Designing a minibinder against thiamine pyrophosphokinase

A methionine in a loop of the target, thiamine pyrophosphokinase from Bacteroidota, lay against a cluster of arginine and lysine side chains from the starting 88-residue minibinder. All structures and effects described here came from computer prediction, not measurement, and may not reflect real binding.

Target: MSSHHIVRENQEPALVIFDAHAIPFEKVQELLEWMPMIAVLYTQVEIVLGWGIKIDVVLVPAGEETSWTERTKDQQPIEVISFHINETPFSKAIALLLSRNIPAVNWLVTELQTLTGLIDFMGDAEVFVDNKRWSRVKSCRFEKWLPVGTALYIFPEYACSEISDGKFIVERDGVVVLQGEQVFWVGEEIV

Starting binder: HVDVERLSDDELLYYLERRALRRVREFLSDVDYSDLRILDLRVREYERGGFIIYKFRVRVRYRERDGGRDRRRTRVFYFFLRYPARRQ

This is the structural model for those sequences.
């Protein structure tokens, strides 16, 4: 019996950290199981390094490249990649994912409006924000077996016309179906 | 230096297990430990910048003497190893 594995590239979702506090570290550890590419916004680097993990990419403001290269010299192989003042860190992270042919991503972020910016992302995306894990429903039809009492959240809150206020509480164990007219997000509480 | 590209998957895994154990001992150099073993070894292999990179997640168990008591510890370590890519 072997618990030892070698994984080859391009099969695991990247982890993009813009908010190291978006979820508890023990939940972050679940995302780290298969050693994803980890990209971190410069403001979060010290927190993330404090977890005892290695960072693959740091996203920094243009003009700070040399400073961050020196600050991370002992963390090789780490790459410092800058974004210009007319870019967003999100647009730079998306460009990075595309350039490396990474088809899936987990985002740790601070603002729910990030869901709007990712609605058209061509790959698979999950977003951790507002103490929830958000999954995009590209088919416009969400189907999942869920136990009674589970809270589901919808973004935008009016995406499913039969759900008022963008929240649905599962009333009985079974398959839940949520239907929208356009692509939407479903959020589940992080336990 | 070892030409990791010539190793079979089994040979590579054995080699990387030994390297991981050495790296974990380095991490534990200031710890009074015994009975160190790897519970789980996961390695992502990829190529970047002319190197073959191995990204490790290693879960270990050991006993630590702390204040005259032996306590069992389980820890997870993360690190890289890199080797020149010799293939063209």
């Amino acid at each position: 019996m072997s618990s030892h594995h070698i994984v080859r590239e391009n099969q695991e979702p990247a982890l993009v950290i813009f908010d190291a506090h978006a979820i508890p570290f023990e939940k972050v550890q679940e995302l780290l199981e298969w050693m994803p590419m980890i990209a971190v916004l410069y403001t979060q680097v010290e927190i993330v390094l404090g977890w005892g993990i290695k960072i693959d990419v740091v996203l920094v403001p243009a003009g700070e490249e040399t400073s961050w290269t020196e600050r991370t010299k002992d963390q090789q192989p780490i790459e410092v990649i800058s974004f210009h003042i007319n870019e967003t860190p999100f647009s730079k992270a998306i460009a990075l994912l595309l350039s490396r042919n990474i088809p899936a991503v987990n985002w740790l972020v601070t603002e729910l409006q990030t869901l709007t910016g990712l609605i058209d992302f061509m790959g698979d995306a999950e977003v951790f924000v507002d103490n929830k894990r958000w999954s995009r429903v590209k088919s416009c039809r969400f189907e999942k077996w869920l136990p009674v009492g589970t809270a589901l959240y919808i973004f935008p809150e009016y995406a499913c016309s039969e759900i008022s206020d963008g929240k649905f509480i599962v009333e009985r164990d079974g398959v839940v179906v949520l239907q929208g007219e356009q692509v939407f997000w479903v959020g589940e509480e992080i336990v | 230096h070892v030409d990791v590209e010539r190793l079979s998957d089994d040979e590579l895994l054995y080699y990387l297990e030994r390297r991981a154990l050495r790296r974990v001992r380095e991490f534990l150099s200031d710890v009074d430990y015994s009975d160190l073993r790897i519970l789980d070894l996961r390695v992502r292999e990829y190529e970047r910048g002319g190197f073959i990179i191995y990204k490790f997640r290693v879960r270990v168990r050991y006993r630590e003497r702390d204040g005259g008591r032996d306590r069992r510890r389980t820890r997870v370590f993360y690190f890289f190893l890199r080797y020149p890519a010799r293939r063209q």

The binder's first strand paired with the target strand at His5 and Val7, with its first helix alongside. Its other strands reached from that methionine, target Met35, toward target Leu32 and Pro77. Each variant was made from, and compared with, the best design so far, called the template. Residues belong to the binder unless assigned to the target.

Glu45→Phe + Tyr78→Met replaced a first-strand salt bridge partner of target Arg8 and a third-strand ring resting on target Leu32 and Ile53. Predicted binding was much weaker, and no reliable pose emerged. Phenylalanine cannot pair with arginine's charge as glutamate does, though either replacement may have been responsible.

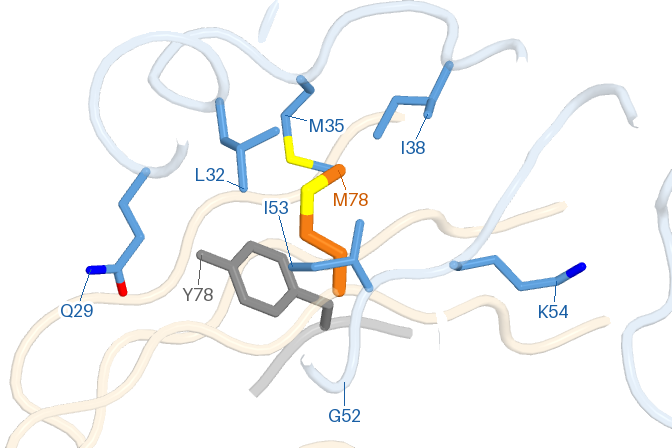
Tyr78→Met near target Leu32 and Ile53, with the old side chain gray, the new one orange and target residues blue. Each close-up shows one of several predicted models, with close polar atoms joined by dashes; the text counts only contacts that most of the models share.

Phe79→Leu + Phe80→Leu changed neighbors in the third strand, of which Phe79 grazed target Lys54 and Phe80 lay against target Lys54 and Pro77. The variant was predicted to bind far less tightly, and its position was uncertain. Leucine may have lacked the broad face an aromatic ring offers to lysine and proline.

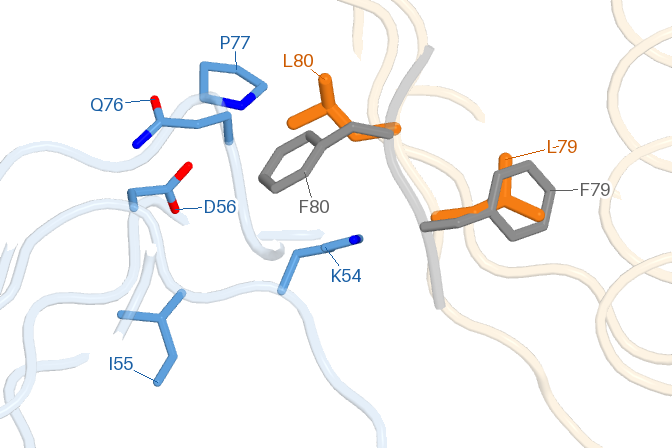
Phe79→Leu + Phe80→Leu beside target Lys54 and Pro77.

Glu17→Leu + Tyr46→Trp altered a helix residue touching target His4 and a first-strand residue hydrogen bonded to target Asp56. The modelled complex formed much less readily, with no dependable geometry. Losing the tyrosine hydroxyl was one plausible cause.

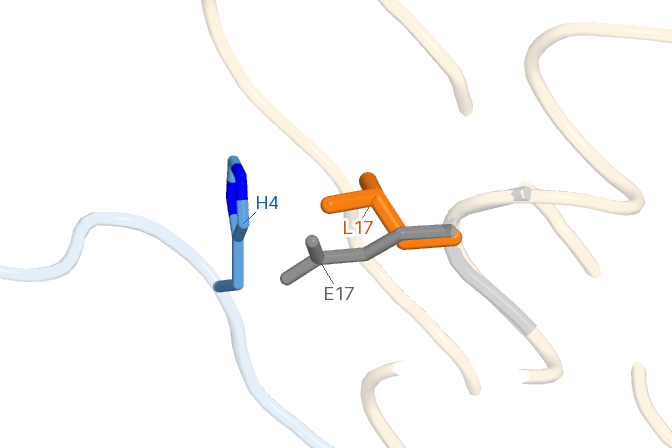
Glu17→Leu near target His4, with the variant laid onto the template's pose.

In Leu12→Asn + Leu39→Glu, the first leucine had packed from the helix against target Ile6, while the second only brushed target Ser3. Computed binding weakened, and the binder could not be placed with confidence. A polar amide was probably a poor partner for isoleucine.

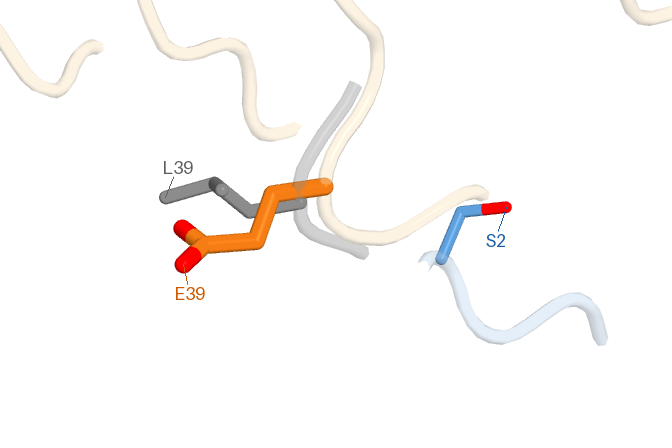
Leu39→Glu near target Ser2.

Leu12→Phe + Phe80→Tyr enlarged the side chains facing target Ile6 and target Lys54 and Pro77, respectively. The variant was expected to associate far less readily and had no trustworthy pose. The ring at 12 may have crowded the interface, although the added hydroxyl at 80 could also have mattered.

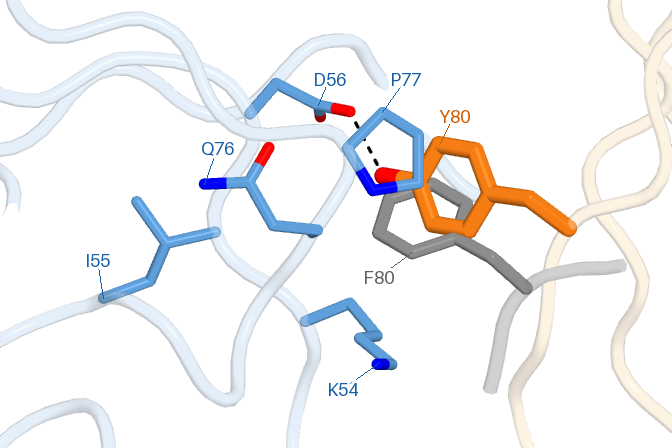
Phe80→Tyr beside target Lys54 and Pro77.

Leu39→Thr + Lys55→Val changed the light contact with target Ser3 and a second-strand lysine that lay on target Met35, hydrogen bonded to the backbone of target Pro36 and formed a salt bridge with target Asp56. Predicted binding was weaker. Thr39 remained peripheral, and Val55 touched target Met35 and Lys54 but made neither polar link. Arg44 picked up a salt bridge to target Asp56, apparently without making up the loss.

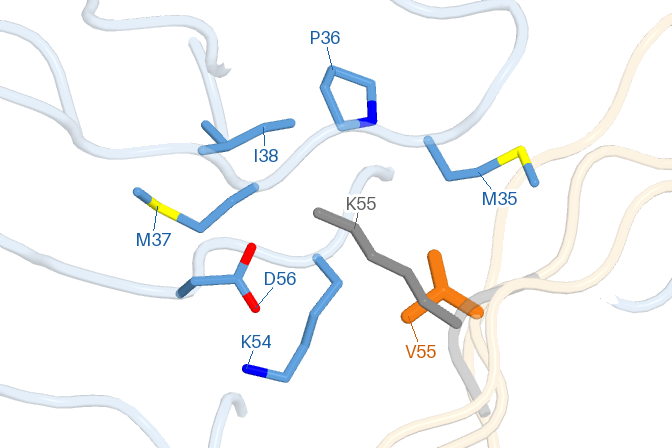
Lys55→Val among target Met35, Pro36 and Asp56.

Val43→Tyr + Phe80→Gln replaced a valine that paired with the target strand and touched target Ile6, along with the ring on target Lys54 and Pro77. The binder was expected to hold the target much less tightly, and its placement was unresolved. Bulk at the strand pairing or loss of the ring could have explained this.

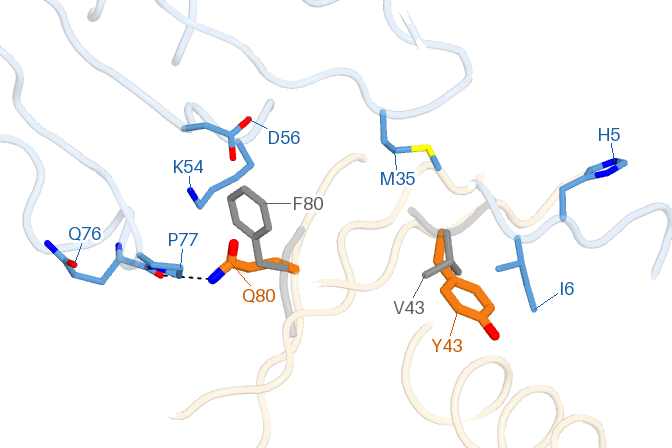
Val43→Tyr + Phe80→Gln with target His5, Ile6, Lys54 and Pro77.

Ile38→Val + Arg82→Ser shortened strand residues that barely reached target His4 and target Gln76 and Pro77, respectively. The modelled complex formed about as readily, and the template was kept. Val38 made a backbone hydrogen bond to target Ser2, while Ser82 stayed marginal. Neither original side chain seemed to contribute much in this template.

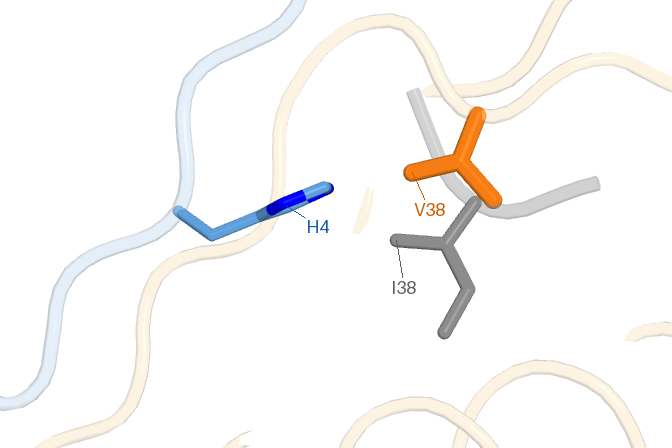
Ile38→Val near target His4.

Leu12→Tyr + Ile53→Thr changed the helix contact with target Ile6 and a second-strand contact with target Pro77. Computed binding weakened sharply, leaving no credible pose. Both replacements put hydroxyls at nonpolar contacts, and tyrosine may also have been too large.

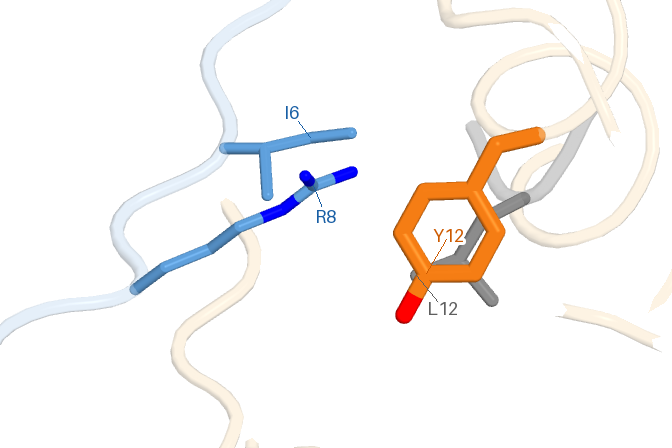
Leu12→Tyr near target Ile6 and Arg8.

Arg75→Lys + Tyr78→Asn involved a third-strand arginine with no steady target contact and the ring on target Leu32 and Ile53. This variant was predicted to associate more readily and became the template. Asn78 still touched target Leu32 and gained a hydrogen bond to target Gln29, while Arg48 and Phe51 settled against target Pro77. Since Lys75 stayed out of contact, the amide pairing was the likelier explanation, though it was not tested alone.

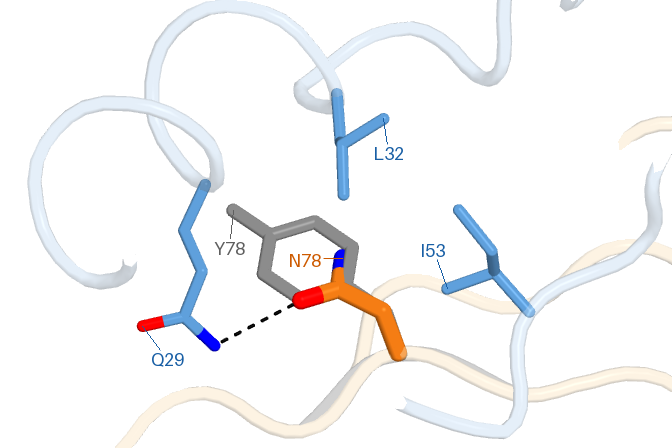
Tyr78→Asn with target Gln29, Leu32 and Ile53, the old binder laid onto the new pose.

Leu12→Trp + Asp40→Lys + Arg42→Gln altered the contact with target Ile6, an aspartate skimming target Ser3 and His4, and an arginine that lay along target Trp34 and Met35 and paired with target Glu33. Expected binding was far weaker, with no reliable pose. Crowding at 12 and loss of the salt bridge were both plausible causes.

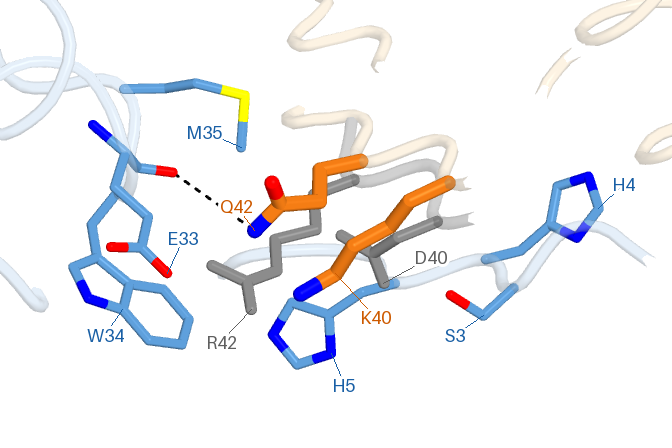
Asp40→Lys + Arg42→Gln near target Ser3, His4, Glu33 and Trp34.

Asp40→Glu + Phe51→Trp enlarged that same aspartate and a second-strand ring on target Gln76 and Pro77. The variant was predicted to bind more tightly, and both replacements were carried forward. Glu40 packed against target Ser3, Trp51 rested on target Pro77, and Ile38 gained contact with target His4. Longer reach and a broader ring over the proline may each have helped.

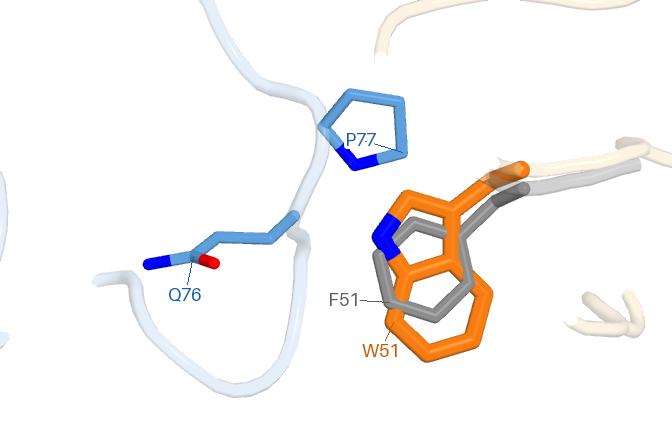
Phe51→Trp beside target Gln76 and Pro77.

Lys55→Asp + Arg82→Lys changed the lysine linked to target Pro36 and Asp56, and an arginine that by then hydrogen bonded to the backbone of target Asp74 and Gln76. The modelled complex formed far less readily and had no settled arrangement. Aspartate at 55 would be expected to repel target Asp56, and lysine at 82 may have bridged the backbone less well.

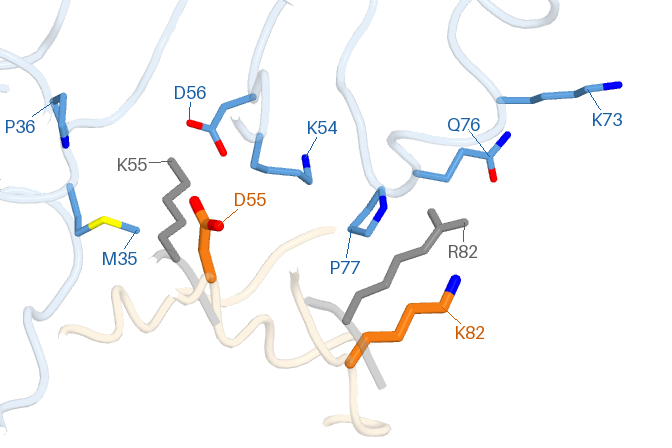
Lys55→Asp + Arg82→Lys with target Pro36, Asp56 and Gln76.

Asp9→Glu + Arg48→Ala + Phe80→Trp replaced a helix salt bridge partner of target Arg8, a first-strand arginine touching target Pro77 near target Arg100, and the ring then lying on target Ile53, Lys54 and Gln75. Computed binding improved, and this became the template. Each new residue kept those salt bridge or packing partners, and Leu16 gained contact with target Ile6. Relief of repulsion from target Arg100 or the larger ring may have helped, but their shares could not be separated.

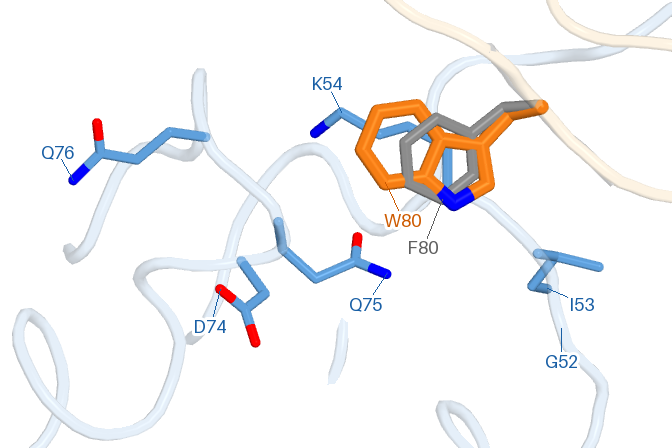
Phe80→Trp beside target Ile53, Lys54 and Gln75.

Leu13→Tyr + Asn78→Thr changed a helix leucine on target His4 and Ile6 and the amide bonded to target Gln29. The variant was expected to associate much less readily. Tyr13 hydrogen bonded to target His4 but left target Ile6, and Thr78 kept target Leu32 but lost target Gln29. Glu17, Ile38 and Glu40 also lost contacts, suggesting a disturbed fit around the target's N-terminus.

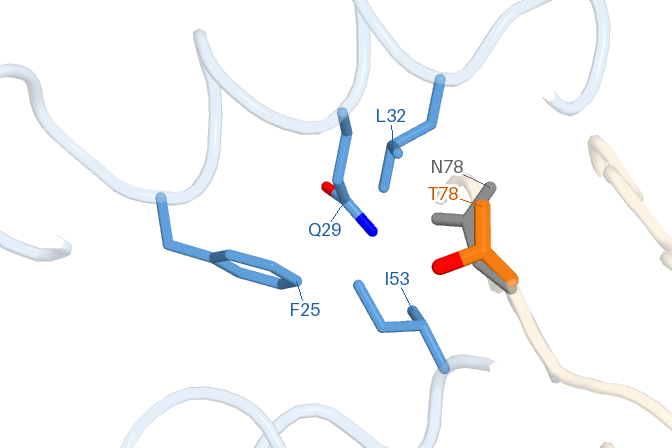
Asn78→Thr with target Gln29 and Leu32.

Tyr14→Arg + Arg44→Lys altered a helix residue with no steady target contact and a first-strand arginine hydrogen bonded to target Asn10 and the backbone of target Met35. Predicted binding was about the same, so the template stood. Arg14 remained out of contact. Lys44 still touched target Asn10 and Met35 and exchanged the backbone bond for a salt bridge with target Glu12, perhaps an even trade.

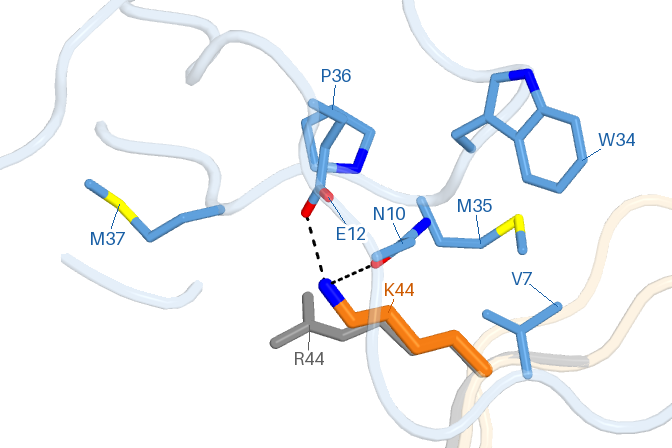
Arg44→Lys among target Asn10, Glu12 and Met35.

The best design carried Asp9→Glu + Asp40→Glu + Arg48→Ala + Phe51→Trp + Arg75→Lys + Tyr78→Asn + Phe80→Trp. It was predicted to bind far better than the starting binder, with a confidently modelled interface.

Final binder: HVDVERLSEDELLYYLERRALRRVREFLSDVDYSDLRILELRVREYEAGGWIIYKFRVRVRYRERDGGRDRRRTKVFNFWLRYPARRQ

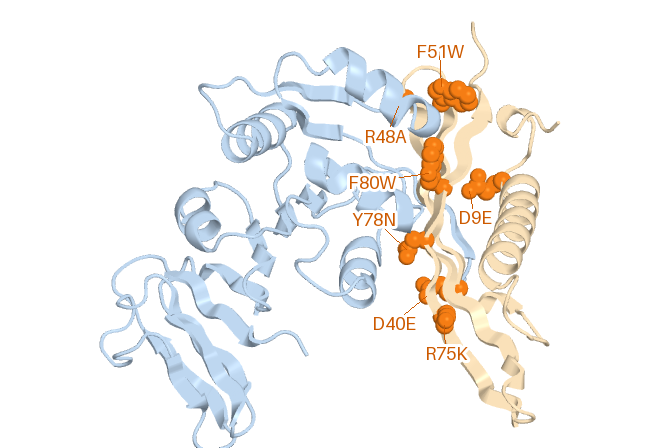
The whole final complex, with the target pale blue, the binder pale orange and side chains that differ from the start as orange spheres.

Overall, the predictions favored a binder whose residues 39 to 45 paired backbones with target Ser3, His5 and Val7, with leucines at 12 and 13 covering target Ile6. They favored acids at 9 and 45 facing target Arg8, arginine at 42 for target Glu33, either basic residue at 44 beside target Met35, and Lys55 and Tyr46 for target Asp56. The preferred design also had a small amide at 78 for target Gln29, Trp51 and Ile53 on target Pro77, tryptophan at 80 against target Lys54, and no positive charge at 48.

The predictions disfavored variants with aromatic or polar residues at 12, tyrosine at 13 or 43, non-aromatic residues at 80, or loss of the charge at 42, 45 or 55. Because replacements always came in combination, these preferences remained inferences, with the most repeated support for keeping Leu12.